# Substitutions in a minibinder against an ABM domain-containing protein

The target was a bacterial ABM domain-containing protein.

Target sequence: MAVFAVFTGKGFTKQMYEALRVEVKWETRLAPGGLFHVCGFDAAGDLHVADVWESEEQMNAFVGTRLVPAFQKLGIPMPEVSVFPAHNVNVYPGASRFALK

Starting minibinder sequence: SLEEAIKRAKKLKKKLEKFFKERGVDATVNMYVEEEEAPIVASIKIGNKSNFFMVGKDESDEDFIKRMAKELRKRVPSVRKLLAN

Computed backbone of the complex, before any changes:
């Protein structure tokens, strides 16, 4: 079952996200089961991510094997992670410009 | 070695499951090992919250469990009293 996950990272800055992005390279070494990823930062500069995955198991494998070790290496605070069944998922045609190769 | 890390992860998973069961906490425990020198990472799901903890290379299972429980008491209010024992 597809899942919807929310990551909230107090103290998890844009600079940390960019360092993580370079370290983990999830945009070229694609995580099995990844369907959607959006990241933003609130007024306090803290990270918010919304993800959609084909399964919770695939998301947990990516987080546990690739993200968490990188958090430790880079000194990035562990975000809170909430996971829900994906009740409905839509992709509007304009989203195709964000597709990874 | 990766083989040793996997064996440790399996044993620690059972200790964690026992730890939560004894305290009446409904938790799903999964363990992740990436590579030969990769750290062991525990995933503790309680309700809709997934909590990830990296196991220290020189950290005993008992010390890890104490550290994990302390953090869970802070992060997951619903289990705070149950994990205080």
């Amino acid at each position: 079952m597809a899942v919807f996950a929310v990551f909230t990272g107090k103290g998890f800055t844009k600079q940390m996200y960019e360092a993580l992005r370079v370290e983990v390279k999830w945009e070229t070494r694609l995580a099995p089961g990844g369907l959607f990823h959006v990241c933003g930062f609130d007024a306090a500069g803290d990270l918010h991510v919304a993800d959609v995955w084909e399964s919770e198991e695939q998301m947990n494998a990516f987080v546990g094997t690739r993200l968490v070790p990188a958090f430790q290496k880079l000194g990035i605070p562990m975000p809170e992670v909430s996971v829900f069944p994906a009740h409905n998922v839509n992709v509007y045609p304009g989203a195709s410009r964000f597709a990874l190769k | 070695s990766l083989e040793e890390a996997i064996k440790r992860a399996k044993k620690l998973k059972k200790k964690l499951e026992k730890f939560f069961k004894e305290r009446g906490v409904d938790a799903t425990v999964n363990m992740y090992v990436e590579e030969e020198e990769a750290p062991i990472v525990a995933s503790i799901k309680i309700g809709n919250k997934s909590n990830f903890f990296m196991v220290g290379k020189d950290e005993s299972d008992e010390d890890f469990i104490k550290r994990m429980a302390k953090e869970l008491r802070k992060r997951v209010p619903s289990v705070r009293k149950l994990l205080a024992n």

All structures and effects on binding described here were computed, and none was confirmed by experiment.

## 1. M54Y

With M54Y, in the binder's third strand, predicted affinity rose above that of the starting design. Methionine had touched only the target's Q72, whereas tyrosine also reached V68 and P69 on the same helix, and binder V41 gained contact with P69. The broad ring probably covered this partly nonpolar surface better. This variant became the running best.

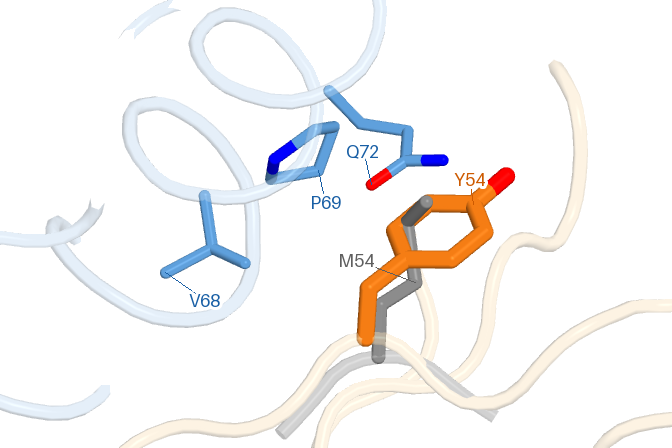
M54Y beside target V68, P69 and Q72, with the old side chain in gray, the new one in orange and target residues in blue. In every panel, a dashed line is a polar contact in that particular model; only those that persist from model to model count as bonds in the text.

## 2. S50V

The substitution S50V, also in the third strand, was predicted to be neutral. Valine lost serine's packing against target V81 but kept the backbone hydrogen bonding to it. Such strand pairing uses main-chain atoms, which may explain the tolerance. Serine was retained.

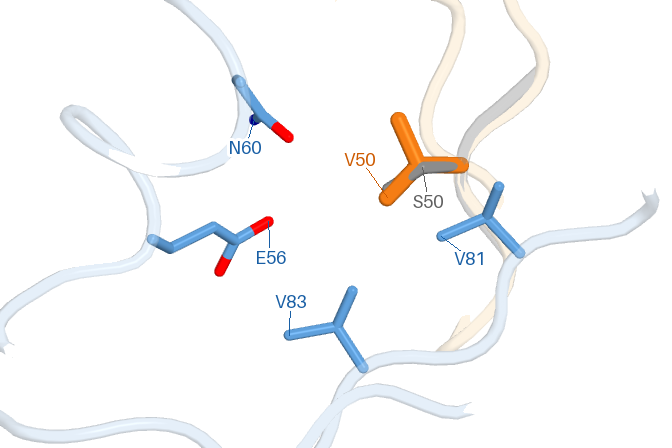
S50V with target E56, N60, V81 and V83.

## 3. Y54S

Y54S lowered computed binding relative to the running best. Serine made a hydrogen bond to target Q72 but gave up the ring's packing on V68, P69 and Q72. A small polar group was apparently a poor exchange for that coverage, and tyrosine stayed.

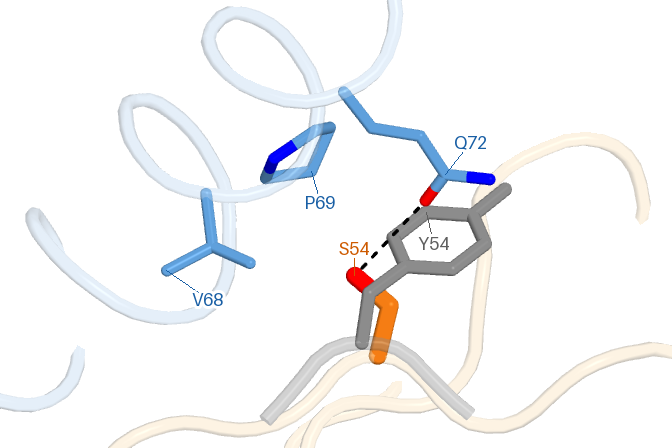
Y54S with target V68, P69 and Q72.

## 4. Y32R

When Y32R was made in the binder's first strand, predicted affinity fell. Tyrosine had lain across target N60, A61, G64 and T65; arginine missed T65, and binder P39, V41 and F52 also lost some contact with the helix. Binder R75 gained contacts at target P79 and E80, but the variant was dropped. A flexible, charged chain probably fitted the helix less well than a flat ring.

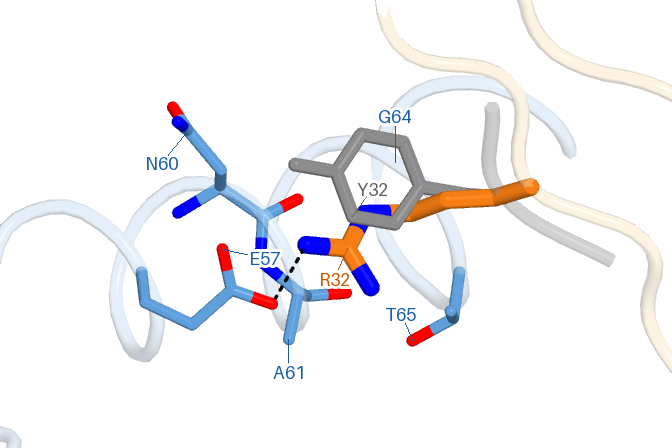
Y32R with target E57, N60, A61, G64 and T65.

## 5. V41W

V41W, in the second strand, was predicted to be strongly deleterious. Tryptophan kept valine's contacts with target G64, V68 and P69, reached Q72 and hydrogen-bonded to the G64 backbone. However, binder Y32 came away from G64 and T65, and binder P39 from P69. The bulky ring may have displaced its neighbours, so its extra contacts brought no net benefit. Valine remained.

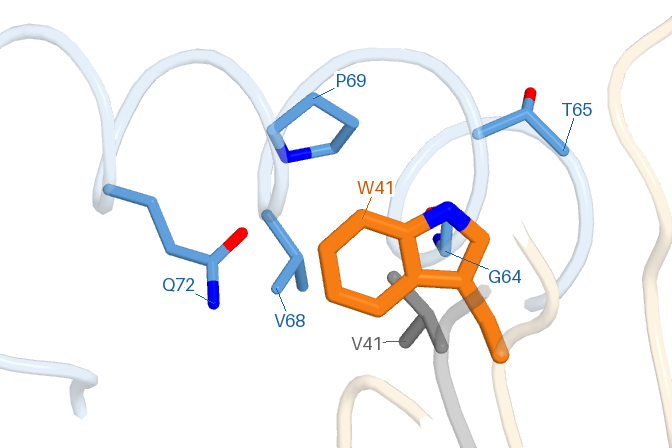
V41W with target G64, T65, V68, P69 and Q72.

## 6. S50Y

After S50Y, computed binding was essentially unchanged. Tyrosine preserved the backbone pairing with target V81, hydrogen-bonded to E56 and extended its packing to E56, M59, N60 and V83. Binder Y32 and S43 also formed hydrogen bonds to N60. Meanwhile, binder K45 lost its packing on E56, and binder Y54 its contact with V68 and P69. Gains and losses may have cancelled, and the running best stood.

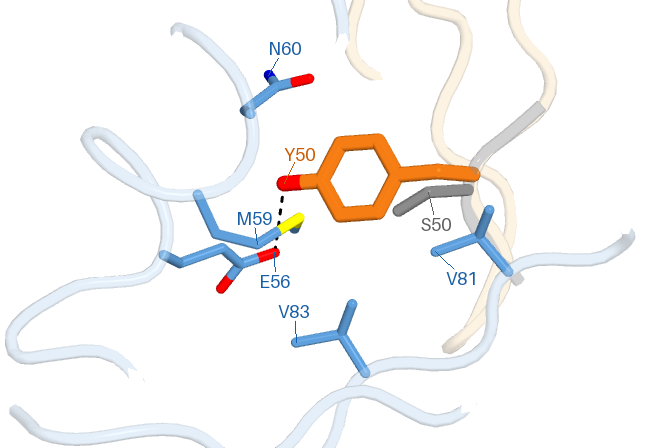
S50Y with target E56, M59, N60, V81 and V83.

## 7. Y32A

For Y32A, predicted affinity was far lower. Of the target residues under the tyrosine, alanine reached only G64. Binder F52 also lost contact with N60 and G64, and binder Y54 with V68. This suggested that the ring both covered the helix and helped seat the rest of the binder's sheet. The substitution was discarded.

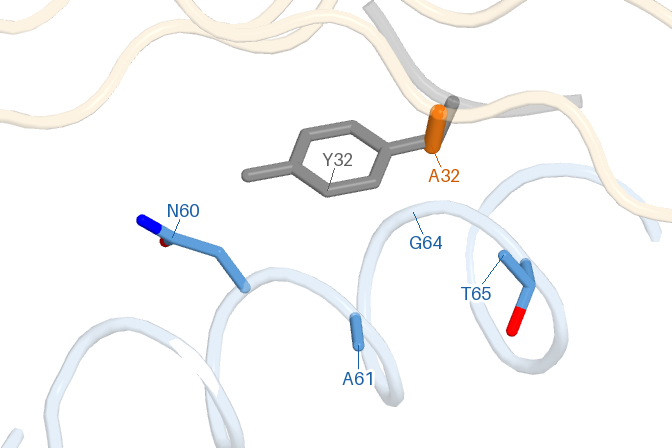
Y32A with target N60, A61, G64 and T65.

## 8. V33F

V33F, in the first strand, left predicted affinity about where it was. Both valine and phenylalanine only grazed target T65. Adjacent side chains in a strand usually point to opposite faces, so this one probably faced away from the surface that binder Y32 engaged. The running best kept valine.

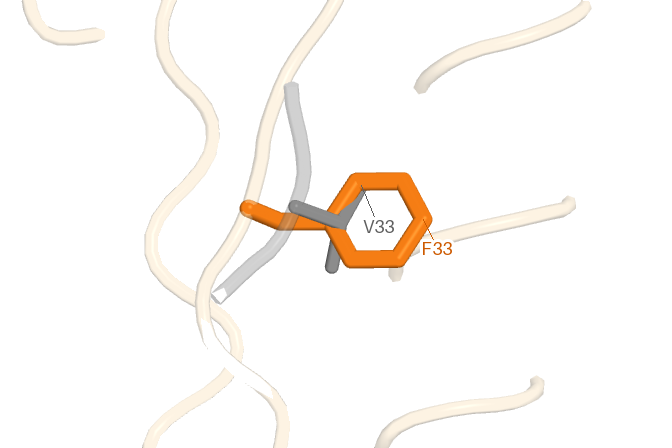
V33F, with no target residue close enough to be drawn.

## 9. F52W

With F52W in the third strand, computed binding went up. Like phenylalanine, tryptophan packed against N60, V63, G64 and V68 of the target helix and M78 of the following loop. It gained no new partner, and its V81 contact was lost in this model, as were those of binder Y54 with V68 and P69. The larger ring may have filled this mostly hydrophobic site more fully, although the contacts alone did not show it. The new running best carried M54Y and F52W.

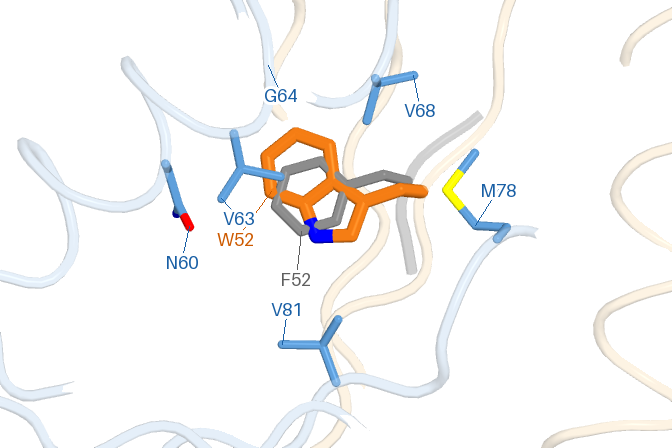
F52W with target N60, V63, G64, V68, M78 and V81.

## 10. V41I

Predicted affinity fell with V41I. Isoleucine still touched target V68 and P69 but no longer G64. Glycine has no side chain and lets a partner approach closely, and even one added carbon may have spoiled that fit. Together with the tryptophan result, this pointed to limited room, and valine was kept.

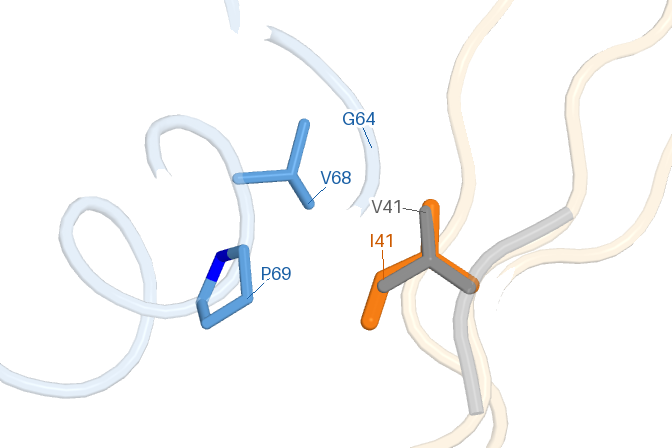
V41I with target G64, V68 and P69.

## 11. K49R

The third-strand substitution K49R made no appreciable difference to computed binding. Arginine formed a salt bridge with target E80, just as lysine had. Either long, positively charged side chain seemed able to serve this acidic residue, and lysine stayed in place.

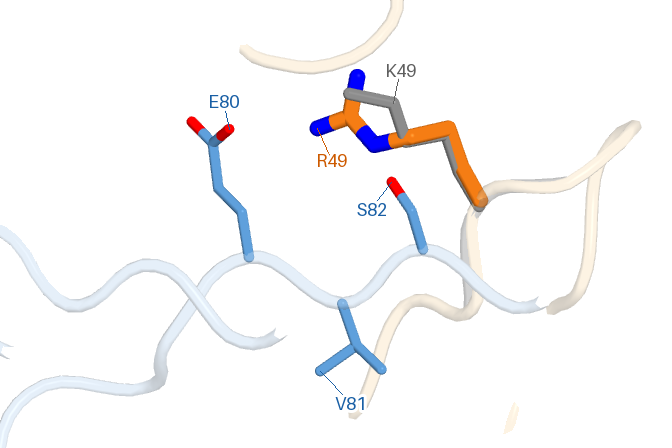
K49R with target E80, V81 and S82.

## 12. E34L

E34L, in the first strand, was predicted to be deleterious. Glutamate had only brushed target T65, while leucine packed on T65 and P69. Binder Y54 regained V68, but binder P39 lost P69. These changes did not clearly explain the decline, though leucine may have competed with the proline for space. It was not carried forward.

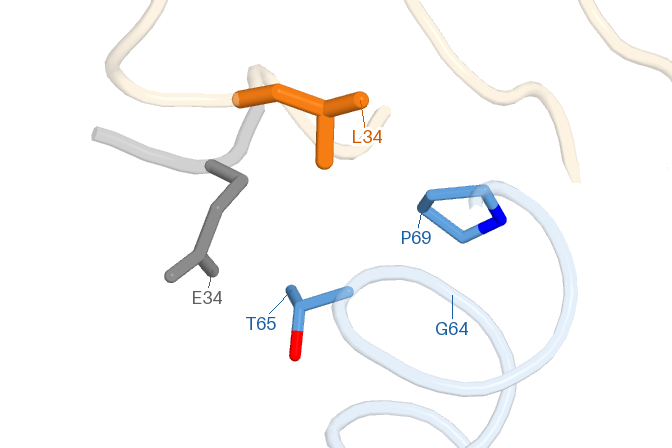
E34L with target G64, T65 and P69.

## 13. K45H

On making K45H in the second strand, computed binding went down sharply. Lysine had packed against target E56 and formed a salt bridge with it; histidine, shorter and mostly uncharged at neutral pH, offered only a hydrogen bond. Binder V41 also lost G64, although binder R75 gained contact with E80. Loss of the charge pair was the likeliest cause, and lysine was retained.

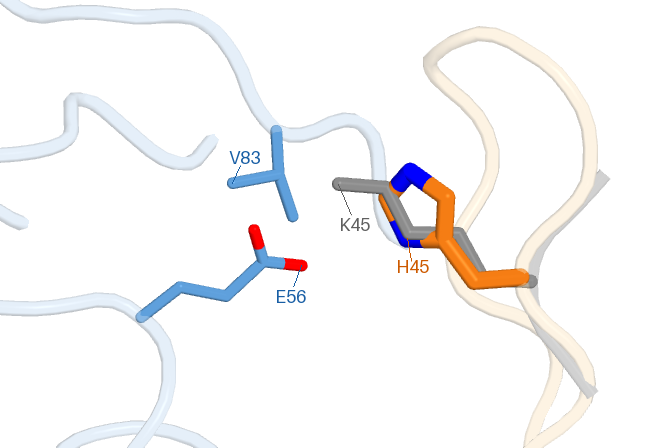
K45H with target E56 and V83.

## 14. W52M

W52M made predicted affinity much lower. The complex could not be modelled with confidence, so no contacts could be assigned to methionine. Tryptophan had bridged the target helix and M78, and a slimmer, flexible side chain plausibly could not anchor that site. The running best kept tryptophan.

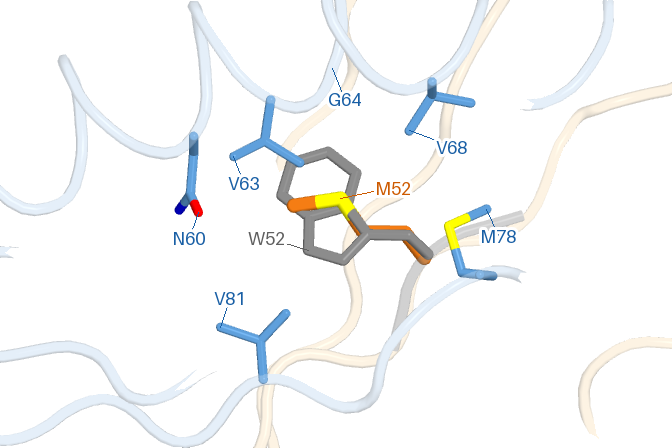
W52M with target N60, V63, G64, V68, M78 and V81.

## 15. P39E

The second-strand substitution P39E was predicted to be beneficial. Proline had packed on target P69, whereas glutamate scarcely touched it, so direct contacts did not account for the gain. Proline lacks a backbone NH and often distorts strands, so replacing it may have helped the binder's own sheet. P39E joined M54Y and F52W in the running best.

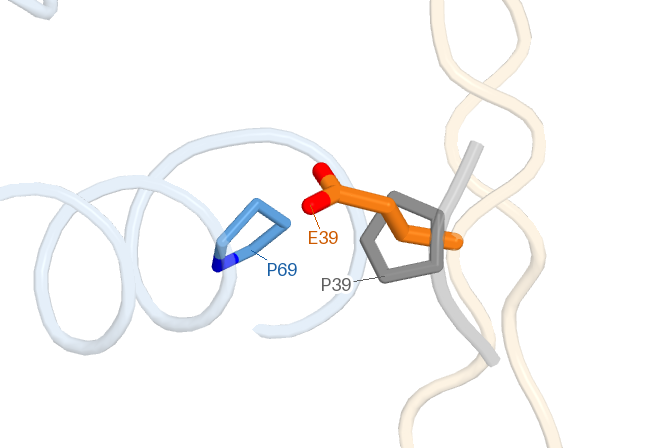
P39E with target P69.

## 16. S50N

With S50N, predicted affinity held about steady. Asparagine traded serine's packing on target V81 for a hydrogen bond to N60, and binder Y32 picked up contact with T65. The backbone pairing with V81 persisted, as it had with valine and tyrosine, again suggesting that the main chain mattered most here. Serine remained.

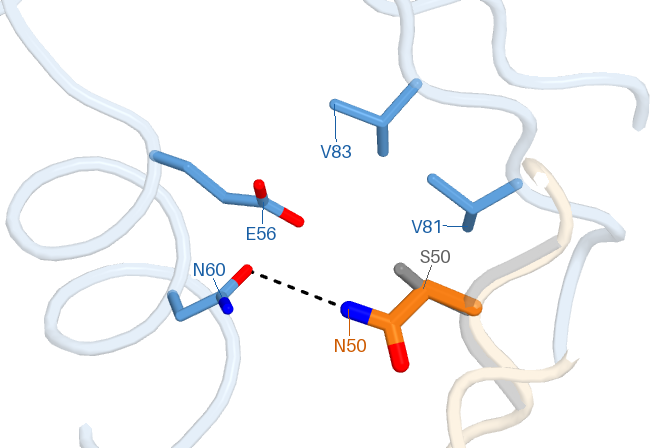
S50N with target E56, N60, V81 and V83.

## 17. Y32N

Y32N caused a steep fall in predicted affinity. Asparagine touched target G64 and T65 but lost the ring's contacts with N60 and A61, and binder R75 lost its hydrogen bond to the target's P79 backbone. Like arginine and alanine, it apparently could not replace a broad aromatic face, and it was not adopted.

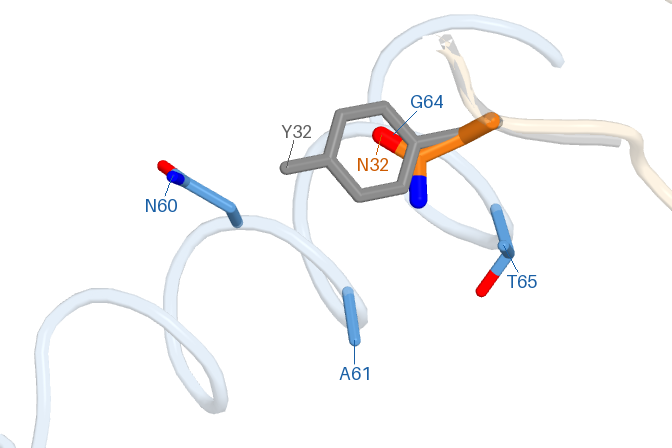
Y32N with target N60, A61, G64 and T65.

## The final design and what this target wants

The best design overall combined P39E, F52W and M54Y. Its predicted affinity was far higher than that of the starting design, and its interface was modelled with confidence.

Final sequence: SLEEAIKRAKKLKKKLEKFFKERGVDATVNMYVEEEEAEIVASIKIGNKSNWFYVGKDESDEDFIKRMAKELRKRVPSVRKLLAN

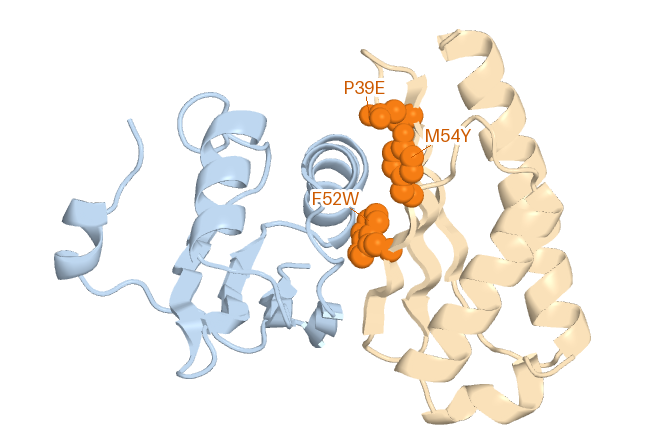
The whole final complex, with the target in pale blue, the binder in pale orange and the side chains that differ from the start as orange spheres.

The predictions favored aromatic side chains along the target helix from N60 to Q72. Binder position 32 did best with tyrosine over N60, A61 and G64. Position 52 preferred tryptophan, reaching from the helix to M78, and position 54 preferred tyrosine, although only its Q72 contact persisted in the final model. Among these rings, position 41 favored a compact valine against G64, V68 and P69. At position 39, glutamate was preferred to proline for reasons that remained uncertain.

The models also paired the binder's backbone at N48 and S50 with target V83 and V81, and placed positive charges opposite the target's glutamates: lysine at binder position 45 for E56, and lysine or arginine at 49 for E80. Binder positions 33 and 50 tolerated the side chains tried without predicted gain.

The predictions argued against replacing the rings at binder positions 32, 52 and 54 with small or flexible side chains, enlarging V41, giving up the K45 salt bridge, or placing leucine at 34. Added contacts alone did not reliably raise computed binding, particularly when neighbouring residues lost theirs.